The surface that this binder covered on its target, a DUF493 domain-containing protein from Gammaproteobacteria, was a largely hydrophobic face of beta strands, bordered by helical residues and by loops bearing several charges. The binder was a helical miniprotein of 92 residues. All structures and binding effects described here were computed rather than measured, and however plausible, they remain predictions.

Target sequence: MNSKTPPDQTCSQDGFDLIDYPCDFAFKALCRVDKSAAESASEVMRQLVLAHVPESSLIETHVNQSRTGKFESVTLTVHLTAREELEAIYRSVSASPLVVMTL

Starting binder: GNKDKIEELEEIKDFLIDVEKDDKLINILPFVLFLLGKIVKGMPGEFKKENIELLKLAKKNKKSEKVLKKVKKFIRKIIKELEKKIKELKKQ

Predicted structure:
Amino acid sequence: MNSKTPPDQTCSQDGFDLIDYPCDFAFKALCRVDKSAAESASEVMRQLVLAHVPESSLIETHVNQSRTGKFESVTLTVHLTAREELEAIYRSVSASPLVVMTL
Amino acid sequence: GNKDKIEELEEIKDFLIDVEKDDKLINILPFVLFLLGKIVKGMPGEFKKENIELLKLAKKNKKSEKVLKKVKKFIRKIIKELEKKIKELKKQ
């Protein structure tokens, strides 16, 4: 019998465990557009996702720009094999200063 | 300025409308409710209380149409609260 320290229980663990893996998951992020930036918000979001999954897992990218062009909604459909991938992507995307909101 | 904040709130509102209409929302109710906790943080305390109650229901009743209807109604309440904030900023 192996002794182990249980991880701290947080409500974030419960949410990620309620998704059935493997799955194709659509990440939605509302982003600010910085016209002076070298890379678009969608390219930054793609890079954040690809830090955690292979390129073959990123199935589709869909972008809608706001009427003024100051915001864009980025939807990234990603094949996930485990909760660790979802959790890592969500943390990376949510931490980006470009992201107003993610669901 | 107020113009930038109003536009941001309008875009958040439109984003939530898309989420509410998404046919696959029923499959991710606990996850969506967890994330909505971030939005309701700046709203009256009843929003946080309802978010917590619905999260408990969604965890207990996976893929329940009854819970889905409650969550859609809650998203519409959030949208209305955003509309109220937008109106107040436009008066300034």

The binder's first helix lay across the strands and reached the target loop carrying Lys70. Its second helix covered a nonpolar patch around target Ile19 and Phe25, and its third touched the rim at target Leu18.

The first mutant combined F34Y, L35Y and K62M, and the predicted effect was neutral. In the second helix, Tyr34 reached target Asp14, while Tyr35 kept target Leu103 but traded Tyr90 for Met101 and Thr102. Met62, in a binder loop, settled against target Leu18. Gains and losses may have cancelled, and the starting design was retained.

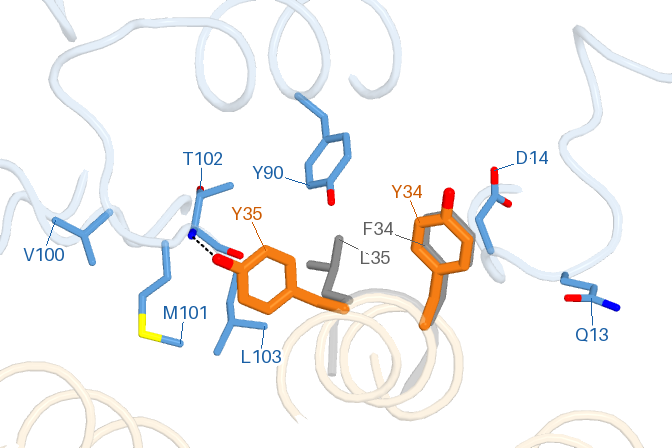
L35Y and F34Y near target Asp14, Tyr90 and Leu103, with old side chains gray, new ones orange and target residues blue. Each close-up shows one of several predicted models, with close polar atoms joined by dashes; a bond that most other predictions lack is treated as absent in the text.

F15L, in the first helix, was superior by the score. Phenylalanine had spread over target Lys28, Ala29, Leu30, Met101 and Leu103, whereas leucine touched only Lys28 and Leu103. Perhaps the rigid ring had crowded the helix against the sheet. This mutant became the best design so far.

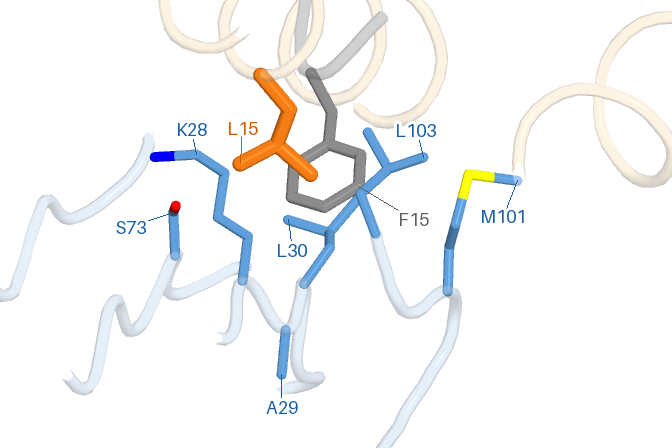
F15L beside target Lys28, Leu30, Met101 and Leu103.

The predicted effect of D4W was negative. Asp4, near the start of the first helix, had formed a salt bridge with target Lys70, and tryptophan found no lasting partner. Losing the charge pair probably mattered, so aspartate stayed.

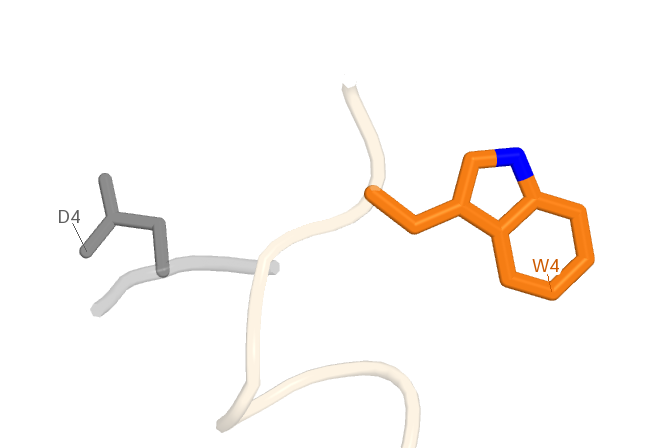
D4W, with the old binder laid onto the new pose and no target residue near enough to draw.

I28Y had a positive predicted effect and was carried forward. Like isoleucine, this second-helix tyrosine rested on target Ile19 and Phe25, but it also hydrogen-bonded to the backbone of target Asp24. A nonpolar ring with a polar tip seemed well suited to the edge of a hydrophobic patch.

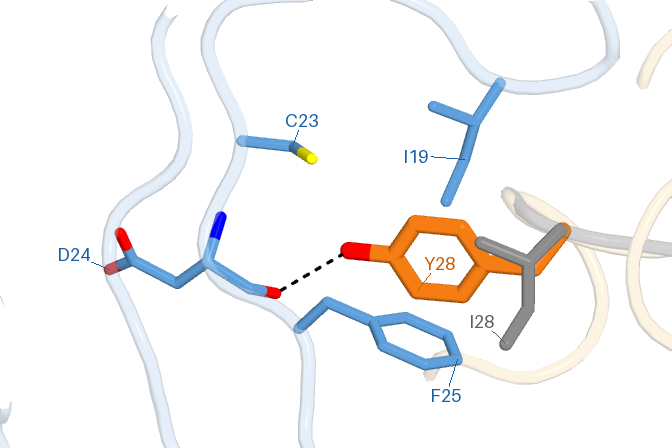
I28Y beside target Ile19, Cys23, Asp24 and Phe25.

By the score, K59L was inferior to the best design so far and was dropped. Lysine in the third helix had leaned on target Leu18, which leucine only grazed. The reach of lysine's long chain may have counted for more than added hydrophobicity.

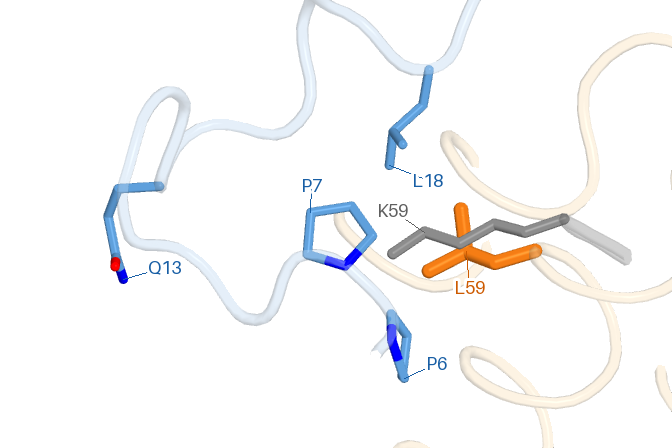
K59L near target Gln13 and Leu18.

Together, E8L, I12M and L15F had a strongly negative predicted effect. In the first helix, Leu8 still met target Phe71 and Val100, Met12 still met target Met101, and Phe15 regained its broad footprint. The bridge from binder Asp4 to target Lys70 disappeared. Renewed crowding was a possible cause, but this mutant could not separate the replacements, and none was kept.

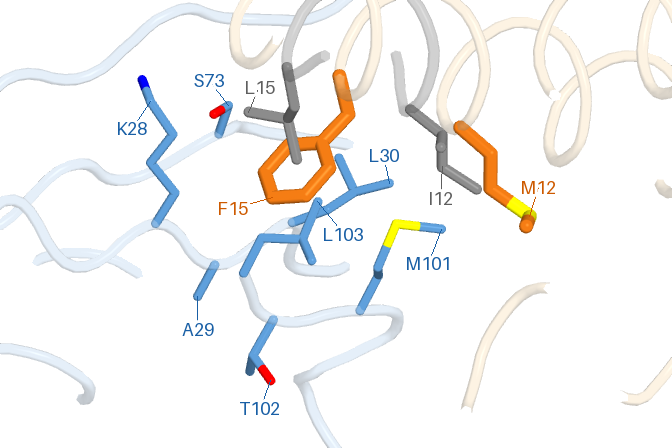
L15F and I12M near target Lys28, Leu30, Met101 and Leu103.

L35K proved inferior by the score. Leucine in the second helix had nestled against target Tyr90 and Leu103; lysine held only Leu103, and the binder shifted on the target. A charge was probably costly in this nonpolar spot, and leucine was retained.

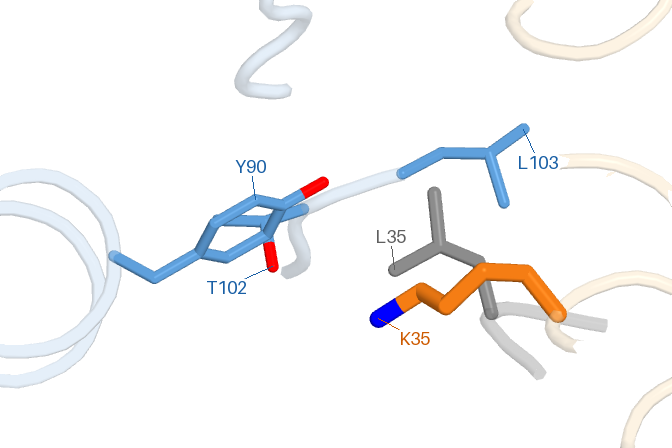
L35K beside target Tyr90, Thr102 and Leu103.

For D4Q, the predicted effect was strongly negative, and the mutant was discarded. Glutamine lost the salt bridge to target Lys70 and made no stable contact instead. Since tryptophan had also fared poorly, the position appeared to need negative charge, although the contacts did not explain why glutamine cost more.

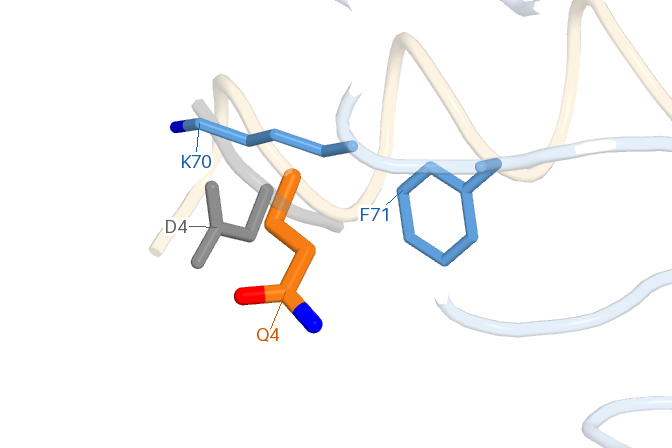
D4Q near target Lys70 and Phe71.

The loop replacement K62P was superior by the score and joined the best design so far. Lysine had paired with target Asp20, while proline had no regular partner, so the contacts did not account for the gain. Proline restricts the backbone and may have steadied the loop.

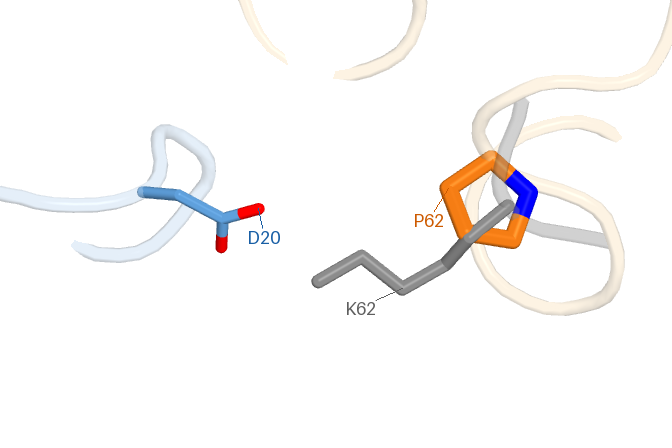
K62P near target Asp20.

V19A was far inferior by the score and was set aside. Valine, late in the first helix, had covered target Lys28 and Leu103, but alanine scarcely reached Leu103. Removing the branched side chain probably left a gap over the sheet.

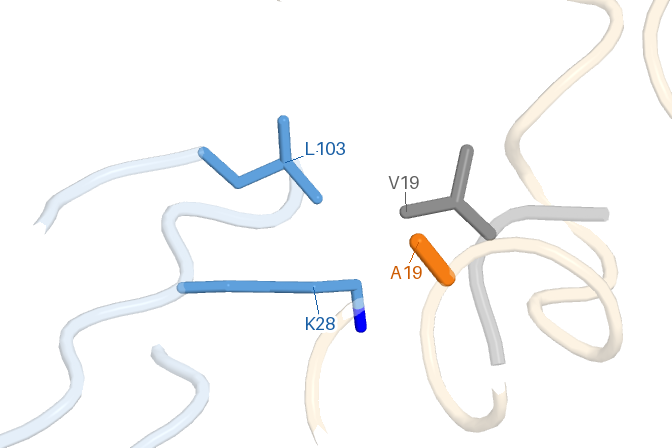
V19A beside target Lys28 and Leu103.

Tried alone, L15F had a strongly negative predicted effect. Leucine had by now contacted just target Lys28, and the ring added Ala29, Leu30, Met101 and Leu103. Meanwhile, binder Glu7 lost hydrogen bonds to target Ser66 and the Thr68 backbone. Extra bulk here apparently disturbed contacts farther along the helix, and Leu15 stayed.

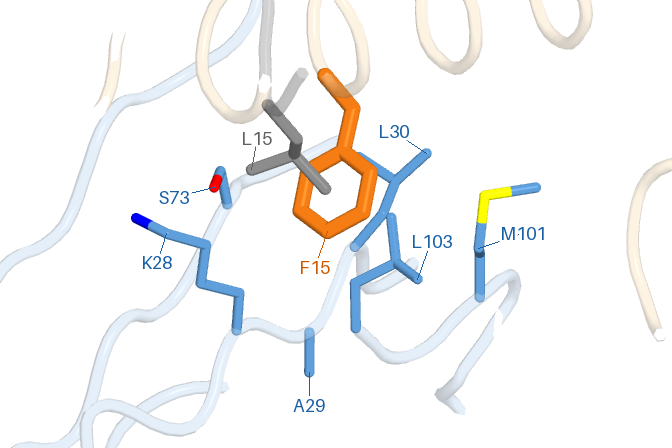
L15F among target Lys28, Ala29, Leu30, Met101 and Leu103.

E11V left the score about level and was not adopted. Valine lay against target Leu30 and Ser66 just as glutamate had, suggesting that this first-helix position supplied packing and had little need of its charge.

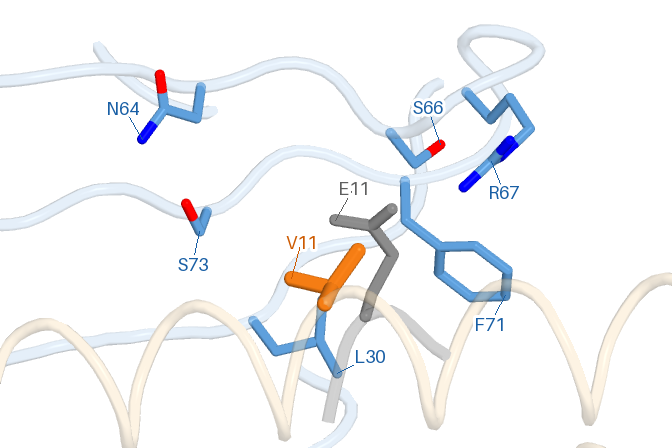
E11V near target Leu30, Ser66 and Phe71.

The mutant carrying K24R, F31V and F34Y was superior by the score, and all three were kept. Lys24, in a binder loop, had lacked a consistent partner, while arginine brushed target Asp24, Ala26 and Thr77. In the second helix, Val31 retained target Phe16, Ile19 and Phe25 but gave up Gly15, Leu18 and Leu86. Position 34 moved from target Gly15 and Leu18 to Asp14. The smaller valine may have eased the fit, but no single replacement could be credited.

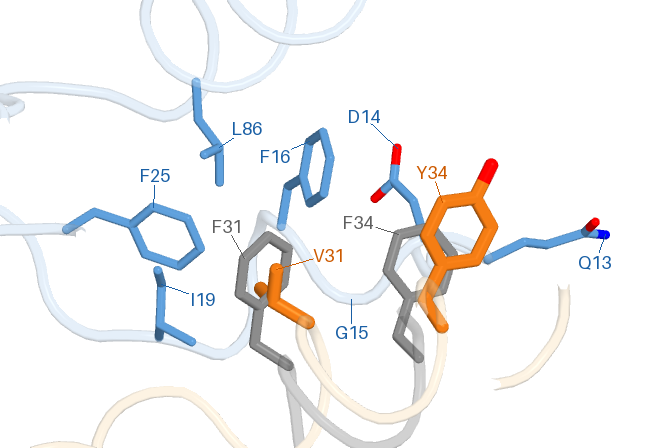
F31V and F34Y near target Asp14, Phe16, Ile19 and Phe25.

The predicted effect of I12D, Y28I and Y34H together was negative, and they were dropped. Binder Asp12 kept target Met101 but lost Leu30, and binder His34 still met target Asp14. Binder Ile28 held only target Phe25, losing Ile19, Cys23 and the Asp24 backbone bond. Removing Tyr28 was a likely contributor, given its earlier benefit, though a charge on the nonpolar sheet may also have hurt.

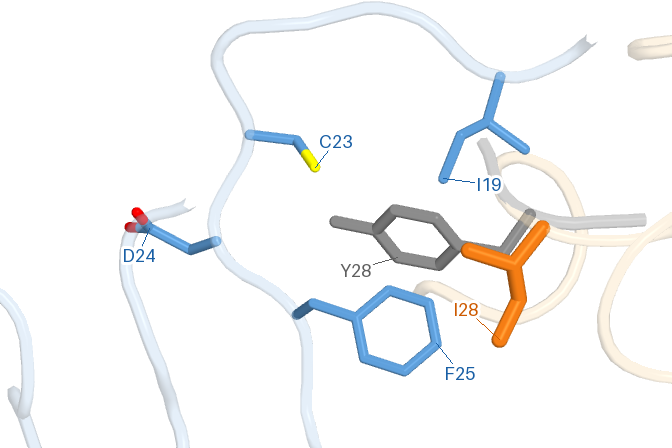
Y28I beside target Ile19, Cys23, Asp24 and Phe25.

With I12M alone, the predicted effect was neutral, so isoleucine remained. Methionine kept target Met101 and released Leu30, which binder Leu15 picked up. Neighbouring hydrophobic side chains seemed able to share this surface.

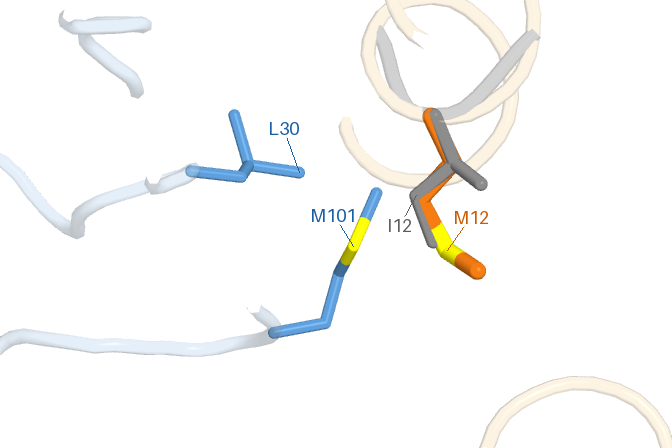
I12M beside target Leu30 and Met101.

P30A was far inferior by the score and was rejected. Proline in the second helix had sat against target Gly15 and Leu18; with alanine, the binder could not be placed reliably on the target. Proline may have shaped the helix as well as filling space, but there were no dependable new contacts to test that idea.

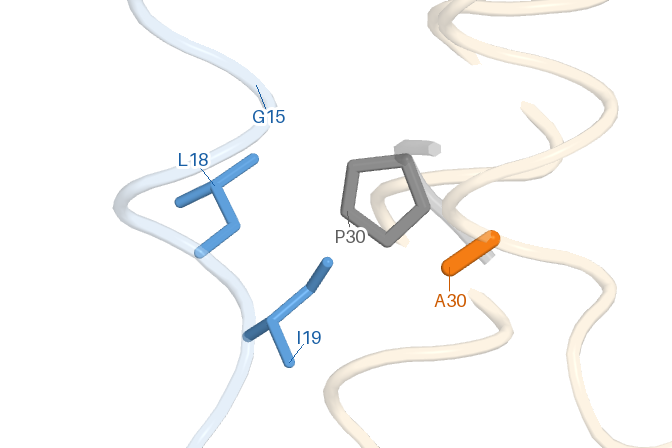
P30A near target Gly15, Leu18 and Ile19.

The overall best design carried F15L, K24R, I28Y, F31V, F34Y and K62P. It was far superior to the start by the score, and its interface was predicted with confidence.

Final binder: GNKDKIEELEEIKDLLIDVEKDDRLINYLPVVLYLLGKIVKGMPGEFKKENIELLKLAKKNPKSEKVLKKVKKFIRKIIKELEKKIKELKKQ

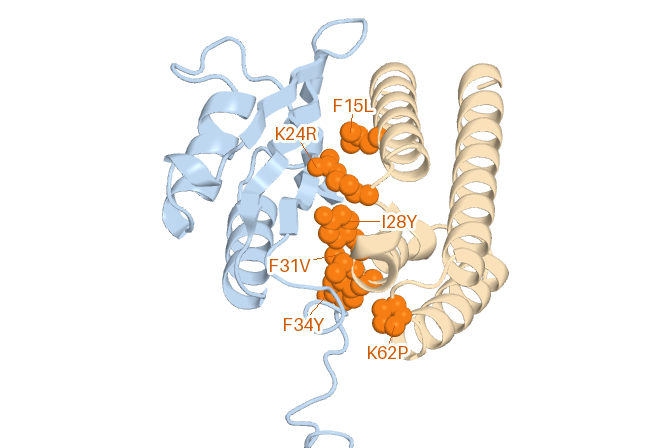
The final complex, with the target pale blue, the binder pale orange and side chains that differ from the start as orange spheres.

Along the binder's first helix, the predictions favored an acidic residue at position 4 facing target Lys70, with Glu7 hydrogen-bonding to the same target loop. Over the sheet they favored medium-sized nonpolar side chains: isoleucine or methionine at binder position 12, leucine at 15 and valine at 19, while position 11 accepted glutamate or valine. In the second helix they favored Tyr28 spanning the hydrophobic patch and the target's Asp24 backbone, Pro30 against target Gly15 and Leu18, and Leu35 on target Tyr90 and Leu103. Binder Arg24, Val31 and Tyr34 were supported only as a group, whereas Lys59 at the rim and Pro62 in the loop had individual support. The predictions weighed against neutralizing binder position 4, placing phenylalanine at 15, trimming 19 or 30 to alanine, and putting lysine at 35. Throughout, they appeared to favor side chains that fitted the surface over those that merely touched more of it.